The target is a YheU family protein from Vibrio, and the sequence shown may be just one domain of it. The site is a patch of helix, strand and loop, where hydrophobic side chains lie among polar and acidic ones. The binder is a nanobody, numbered sequentially rather than by an antibody scheme. All structures and binding outcomes here are computed predictions, not assay measurements.

Target: MRIPHHLLSEETFESLVSQFVSEVEGSDLDPTLFSDRVQSAKDLIEKGEIIILFSEMEEAPFLLTKSQCIERFKRIPEYLS

Starting nanobody, the initial lead: QVQLQESGGGLVQAGGSLRLSCAGSGRFSSSYVLAWFRQAPGKEREFVSSILWDVDFTVYRDSVKGRFTIARDNAANAVYLQMNSLKPEDTAVYYCAAKRLGSKQYYWGQGTQVTVSS

Predicted structure:
Amino acid sequence: MRIPHHLLSEETFESLVSQFVSEVEGSDLDPTLFSDRVQSAKDLIEKGEIIILFSEMEEAPFLLTKSQCIERFKRIPEYLS
Amino acid sequence: QVQLQESGGGLVQAGGSLRLSCAGSGRFSSSYVLAWFRQAPGKEREFVSSILWDVDFTVYRDSVKGRFTIARDNAANAVYLQMNSLKPEDTAVYYCAAKRLGSKQYYWGQGTQVTVSS
């Protein structure tokens, strides 16, 4: 189930994006630039290249890229209305 | 398993440029992170740069930001590291690495030597 980021609290959204960034970057990087890397990922979410999904089974949001969505679901999930 | 082969290393004077290439034996999927690490003699291996295979999300070590550029080529199933304004402290063996998102385990190439003379 796809959701827009504004349905998440600011804290939850920040945490979700931060974990995604941490999975891409090395552990020895300068933390003072971490916020810039998080903002870059948020820009990709705004553009629709990274999709926020909600897992009903885990009762939690998670992120996939558009290509990952197509691979897993055979389409890009639609927003719930 | 993905096997990785680096190329493009060599000797260059300070201020010079090199382009490293990393070819994968199997197709990378949308969930792969491709990365470059480096290791100088007597030092620990350190992260240099990474890219998500299917989107333009890149990360750089601070000391190389603005000088190095990581890029992917889907047709060639390859990742490149363009290294400009090289400094002697960039001298190291450079390793290509790949992992799936959510994994802690990288697959490693054999490494390519980069030597920057003053």

Step 1. The binder's Val33, in CDR1, rests on target Val24, while Asp54, in CDR2, hydrogen-bonds to target Thr65 and touches Ser67. What do Val33→Ile and Asp54→Arg do together?

Result: The pair is expected to reduce affinity, and no reliable pose emerges. Both side chains grow, so crowding is plausible, but neither can be singled out.

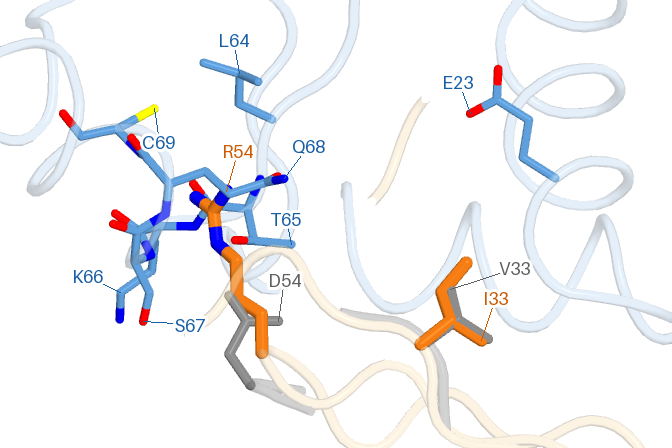
Val33→Ile and Asp54→Arg overlaid on the earlier pose, with target Glu23, Thr65 and Ser67; old side chains are gray, new ones orange and target residues blue. In every panel, a dashed line is a polar contact in that particular model; the discussion ignores those that don't recur across predictions.

Step 2. Binder Ser50, in CDR2, hydrogen-bonds to the backbone of target Val24. Leu101, in CDR3, only grazes target Phe20, Glu23, Val24 and Gln68. How does Ser50→Met with Leu101→Arg fare?

Result: Predicted affinity is essentially unchanged. Met50 lies against Val24, and Arg101 presses on Phe20, Glu23 and Val24 and hydrogen-bonds to Gln68. Binder Phe47 and Val59 lose touch with target Glu25, perhaps offsetting these gains.

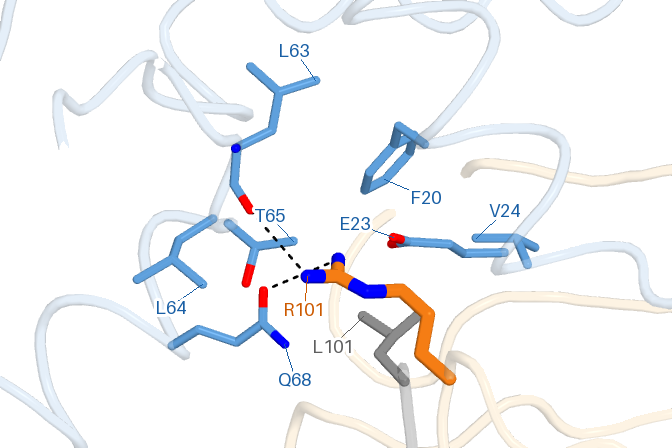
Leu101→Arg with target Phe20, Glu23, Val24 and Gln68.

Step 3. Binder Asp54 bonds to target Thr65, Leu101 makes only glancing contact, and CDR3's Tyr106 has no steady partner. What follows from Asp54→Gly, Leu101→Arg and Tyr106→Phe?

Result: This variant is predicted to bind more tightly and becomes the current lead. Gly54's backbone hydrogen-bonds to target Ser67. Arg101 lies on Phe20, forms a salt bridge with Glu23, and hydrogen-bonds to Gln68 and the Leu63 backbone, while Phe106 stays unengaged. Arginine's long stem and charged tip seem suited to this mixed surface, though the step cannot apportion credit.

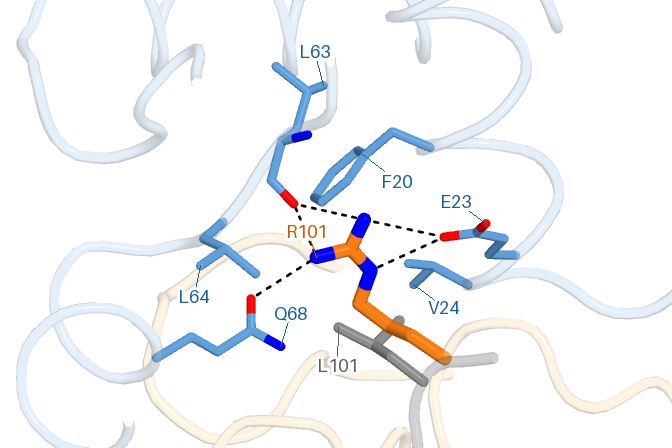
Leu101→Arg with target Phe20, Glu23, Leu63 and Gln68.

Step 4. Binder Ser50 still bonds to the backbone of target Val24. What does Ser50→Met do alone?

Result: The predicted effect is neutral, so the mutation is not kept. Methionine trades the hydrogen bond for packing against target Val24, Glu25 and Leu29, while binder Phe47 loses contacts with Glu25, Gly26 and Asp28. The exchange appears roughly even.

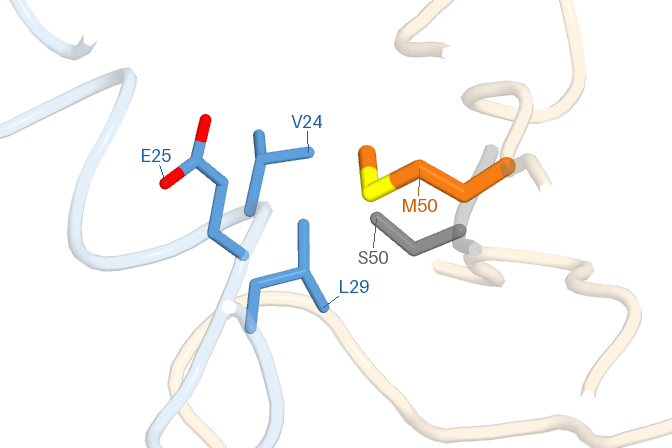
Ser50→Met with target Val24, Glu25 and Leu29.

Step 5. Binder Ser29, in CDR1, brushes target Glu71; Val59, in CDR2, rests on Glu25 and Arg37; and Arg101 pairs with Glu23. What about Ser29→Glu, Val59→Leu and Arg101→Val?

Result: The trio is expected to reduce affinity sharply, and the model cannot place the binder with confidence. Valine cannot make arginine's polar bonds, and Glu29 may repel Glu71, but the causes are not separable.

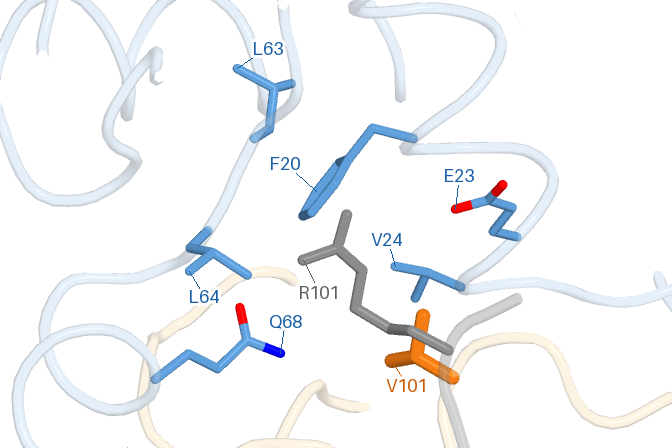
Arg101→Val with target Phe20, Glu23, Leu63 and Gln68.

Step 6. Binder Leu52, in CDR2, sits against target Phe20. How does Leu52→Tyr compare?

Result: Much weaker binding is predicted, with no dependable pose. This mutation stands alone, suggesting that a rigid, hydroxyl-bearing ring fits poorly in the hydrophobic space leucine occupies.

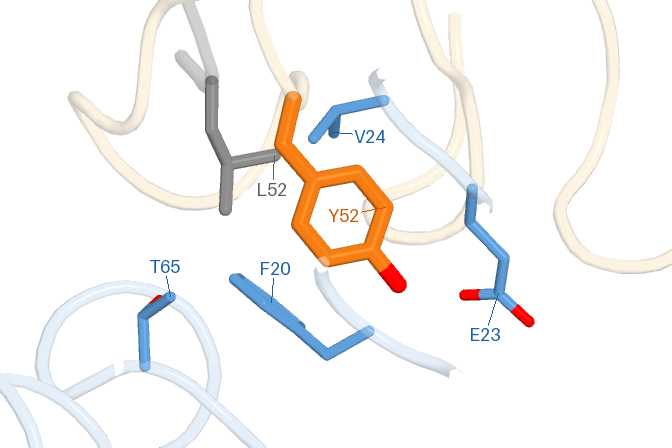
Leu52→Tyr with target Phe20, Val24 and Thr65.

Step 7. Binder Gln105, in CDR3, makes no lasting contact with the target. What is the effect of Gln105→Glu?

Result: Expected affinity stays about level, and the lead stands. Glutamate finds no partner either, so its charge probably lies too far away to matter.

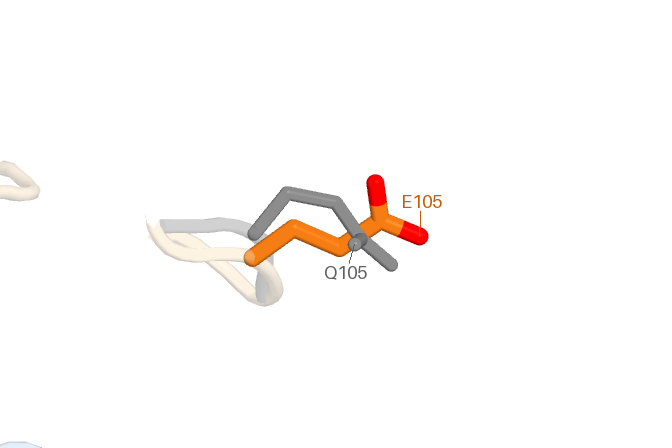
Gln105→Glu, with no target residue near enough to draw.

Step 8. Binder Val33 touches target Val24, and Arg101 bonds to Glu23, Leu63 and Gln68. What happens with Val33→Met and Arg101→Lys?

Result: The predicted effect is strongly negative, and the pose is uncertain. Lysine keeps the charge but lacks arginine's broad hydrogen-bonding head, and methionine may crowd Val24. Either could be responsible.

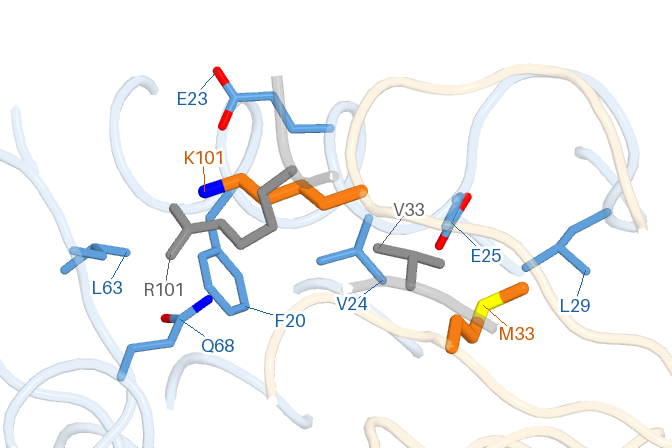
Val33→Met and Arg101→Lys with target Phe20, Glu23, Val24 and Gln68.

Step 9. Binder Ser50 bonds to the target's Val24 backbone, and Val59 leans on Glu25 and Arg37. How do Ser50→Met and Val59→Ser perform?

Result: The design is predicted to bind far more tightly and takes over as the current lead. The pose shifts: Met50 packs against target Val24 and Leu29, and Ser59 hydrogen-bonds to Arg37. In the binder's framework, Phe37 reaches target Asp28 and Leu29, while Phe47 moves from Glu25 and Gly26 to Asp30. Since Met50 alone was neutral, the gain probably depends on Ser59, by itself or in partnership with methionine.

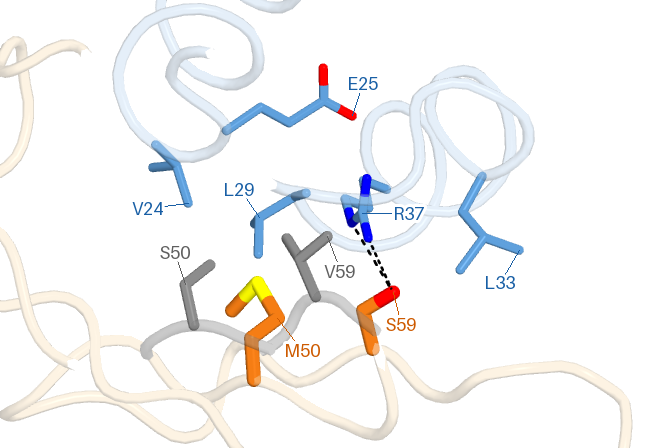
Ser50→Met and Val59→Ser with target Val24, Leu29 and Arg37.

Step 10. Binder Gln105 now skims target Ser27 and Asp28. What does Gln105→Glu do in this setting?

Result: No appreciable change in affinity is predicted, and glutamine stays. Glu105 skims the same residues, apparently too lightly for the charge on Asp28 to count.

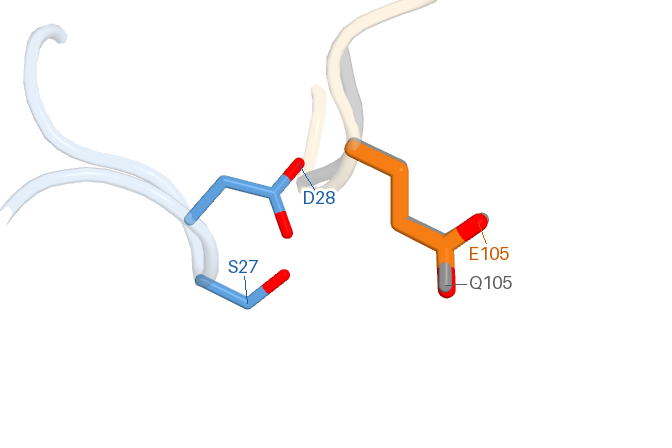
Gln105→Glu with target Ser27 and Asp28.

Step 11. Binder Gly54 bonds to target Ser67, Ser59 to Arg37, and Arg101 to Glu23, Leu63 and Gln68. What comes of Gly54→Asp, Ser59→Val and Arg101→Leu?

Result: Restoring these starting residues is expected to reduce affinity greatly, and no trustworthy pose is found. The polar side chains at 59 and 101 disappear together, a likely cost, though each mutation's share is unknown.

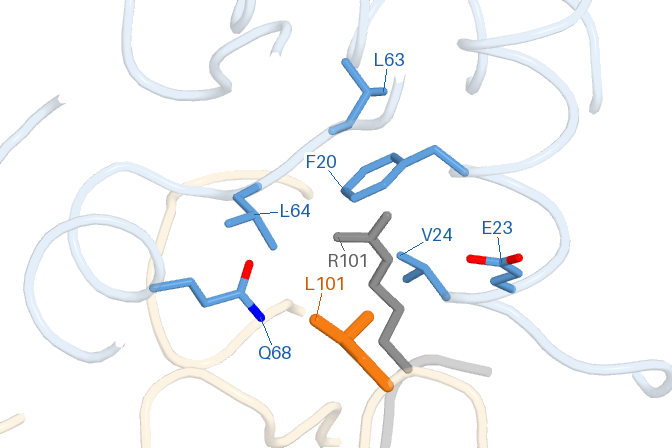
Arg101→Leu with target Phe20, Glu23, Leu63 and Gln68.

Step 12. Binder Val55, in CDR2, lies against target Thr65. What does Val55→Ser bring?

Result: It is expected to enhance affinity and is carried into the current lead. Serine still touches Thr65, and binder Leu52 regains contact with target Phe20. A smaller side chain may let the loop settle, although the contacts explain little here.

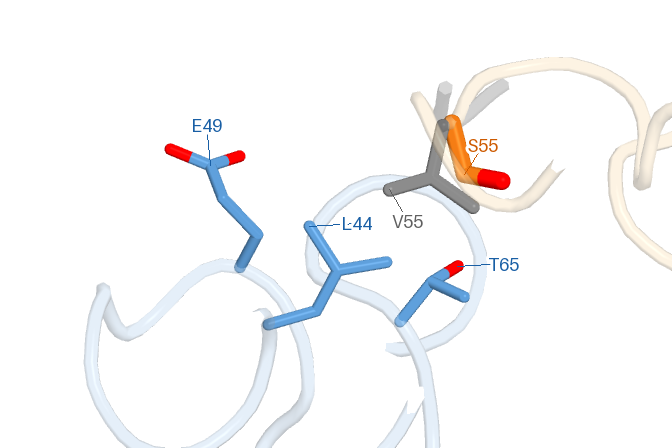
Val55→Ser with target Leu44, Glu49 and Thr65.

Step 13. Binder Gly54 bonds to target Ser67, while Phe57, also in CDR2, nestles among Phe20, Val24, Arg37, Ser40, Ala41 and Leu44. How do Gly54→Thr and Phe57→Trp fare?

Result: The pair is predicted to bind much more weakly. Thr54 adds a hydrogen bond to target Thr65, and Trp57 adds one to Ser40 and reaches Val21. However, binder Met50 loses Val24 and Leu52 loses Phe20. The extra bulk may prop the loop away from the hydrophobic patch.

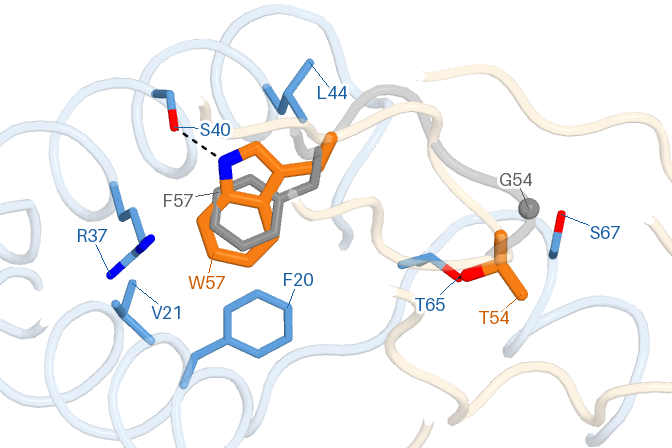
Gly54→Thr and Phe57→Trp with target Phe20, Ser40, Thr65 and Ser67.

Step 14. In the binder's CDR1, Ser30 hydrogen-bonds to target Gln68 and Glu71, and Ser31 grazes Gln68. Arg101 pairs with target Glu23. What do Ser30→Thr, Ser31→Gly and Arg101→Tyr yield?

Result: A large loss of affinity is predicted, without a convincing pose. Tyrosine cannot form the salt bridge, but the CDR1 mutations may also contribute.

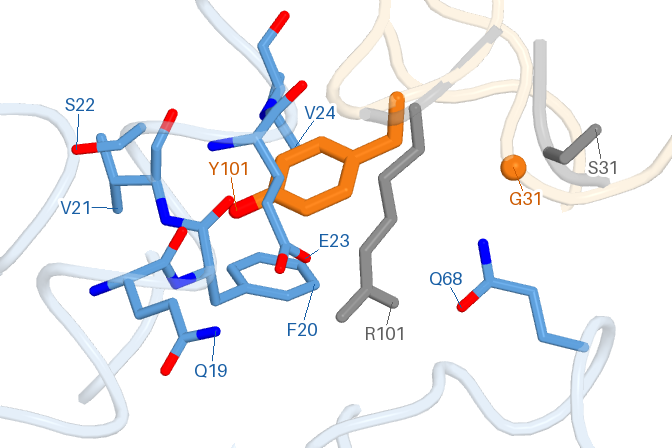
Ser31→Gly and Arg101→Tyr overlaid on the earlier pose, with target Phe20, Glu23 and Gln68.

Step 15. Binder Thr58, in CDR2, lightly touches target Ser40; Ser59 bonds to Arg37; and Ser103, in CDR3, brushes Glu23 and Gly26. What about Thr58→Ala, Ser59→Thr and Ser103→Thr?

Result: The predicted effect is markedly negative. Ala58 has no steady contact, and Thr103 remains peripheral. Thr59 touches Arg37 without the hydrogen bond, while binder Phe57 loses Arg37 and Phe47 loses Asp30 and Leu33. Threonine's extra methyl may disturb the fit at 59, though it is not tested alone.

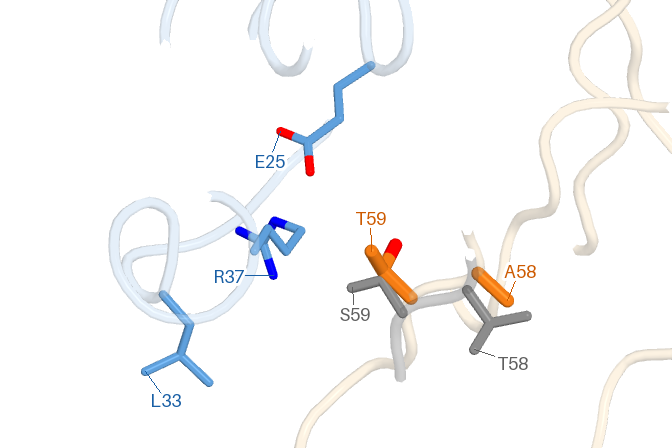
Thr58→Ala and Ser59→Thr with target Glu25, Leu33 and Arg37.

Step 16. Binder Gly54 hydrogen-bonds through its backbone to target Ser67. What does Gly54→Asp do by itself?

Result: Binding is predicted to be far weaker. Aspartate touches Ser67 but loses that bond, binder Ser30 loses its backbone bonds to Gln68 and Glu71, and Ser55 leaves Thr65. Glycine likely allows a close approach that a side chain obstructs, consistent with the poorer variants carrying arginine or threonine here.

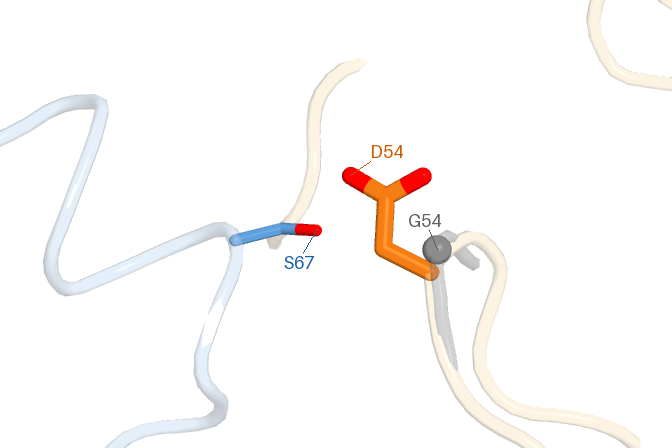
Gly54→Asp with target Ser67.

The best design overall is the lead from step 12, carrying Ser50→Met, Asp54→Gly, Val55→Ser, Val59→Ser, Leu101→Arg and Tyr106→Phe. It is predicted to bind far more tightly than the starting nanobody, with a confidently modelled interface.

Final nanobody: QVQLQESGGGLVQAGGSLRLSCAGSGRFSSSYVLAWFRQAPGKEREFVSMILWGSDFTSYRDSVKGRFTIARDNAANAVYLQMNSLKPEDTAVYYCAAKRRGSKQFYWGQGTQVTVSS

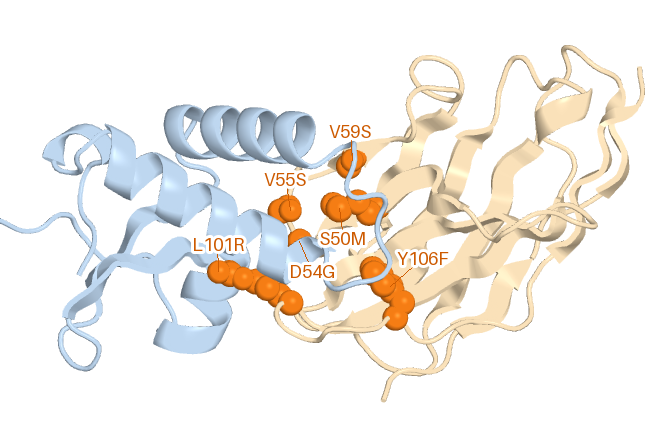
The final complex, with the target pale blue, the binder pale orange and the mutated side chains as orange spheres.

For this target, the predictions favor a closely fitted hydrophobic center. Binder Val33, Met50, Leu52 and Phe57 cover target Phe20, Val24 and their neighbors, while Phe37, Phe47 and Phe106 meet the loop around Leu29. Around that center, they favor arginine at binder position 101 to pair with target Glu23, serine at 59 to bond with Arg37, and glycine at 54 and serine at 55 beside Ser67 and Thr65. Binder Ser30 adds hydrogen bonds to target Gln68 and Glu71, whereas position 105 accepts glutamine or glutamate.

The clearest things to avoid are tyrosine at binder position 52 and aspartate at 54, each unfavorable on its own. Replacing Arg101 or Ser59, or enlarging Val33 or Phe57, is also disfavored, though only ever tested alongside other mutations. In these predictions, an added contact is worth little if it comes at the expense of the surrounding fit.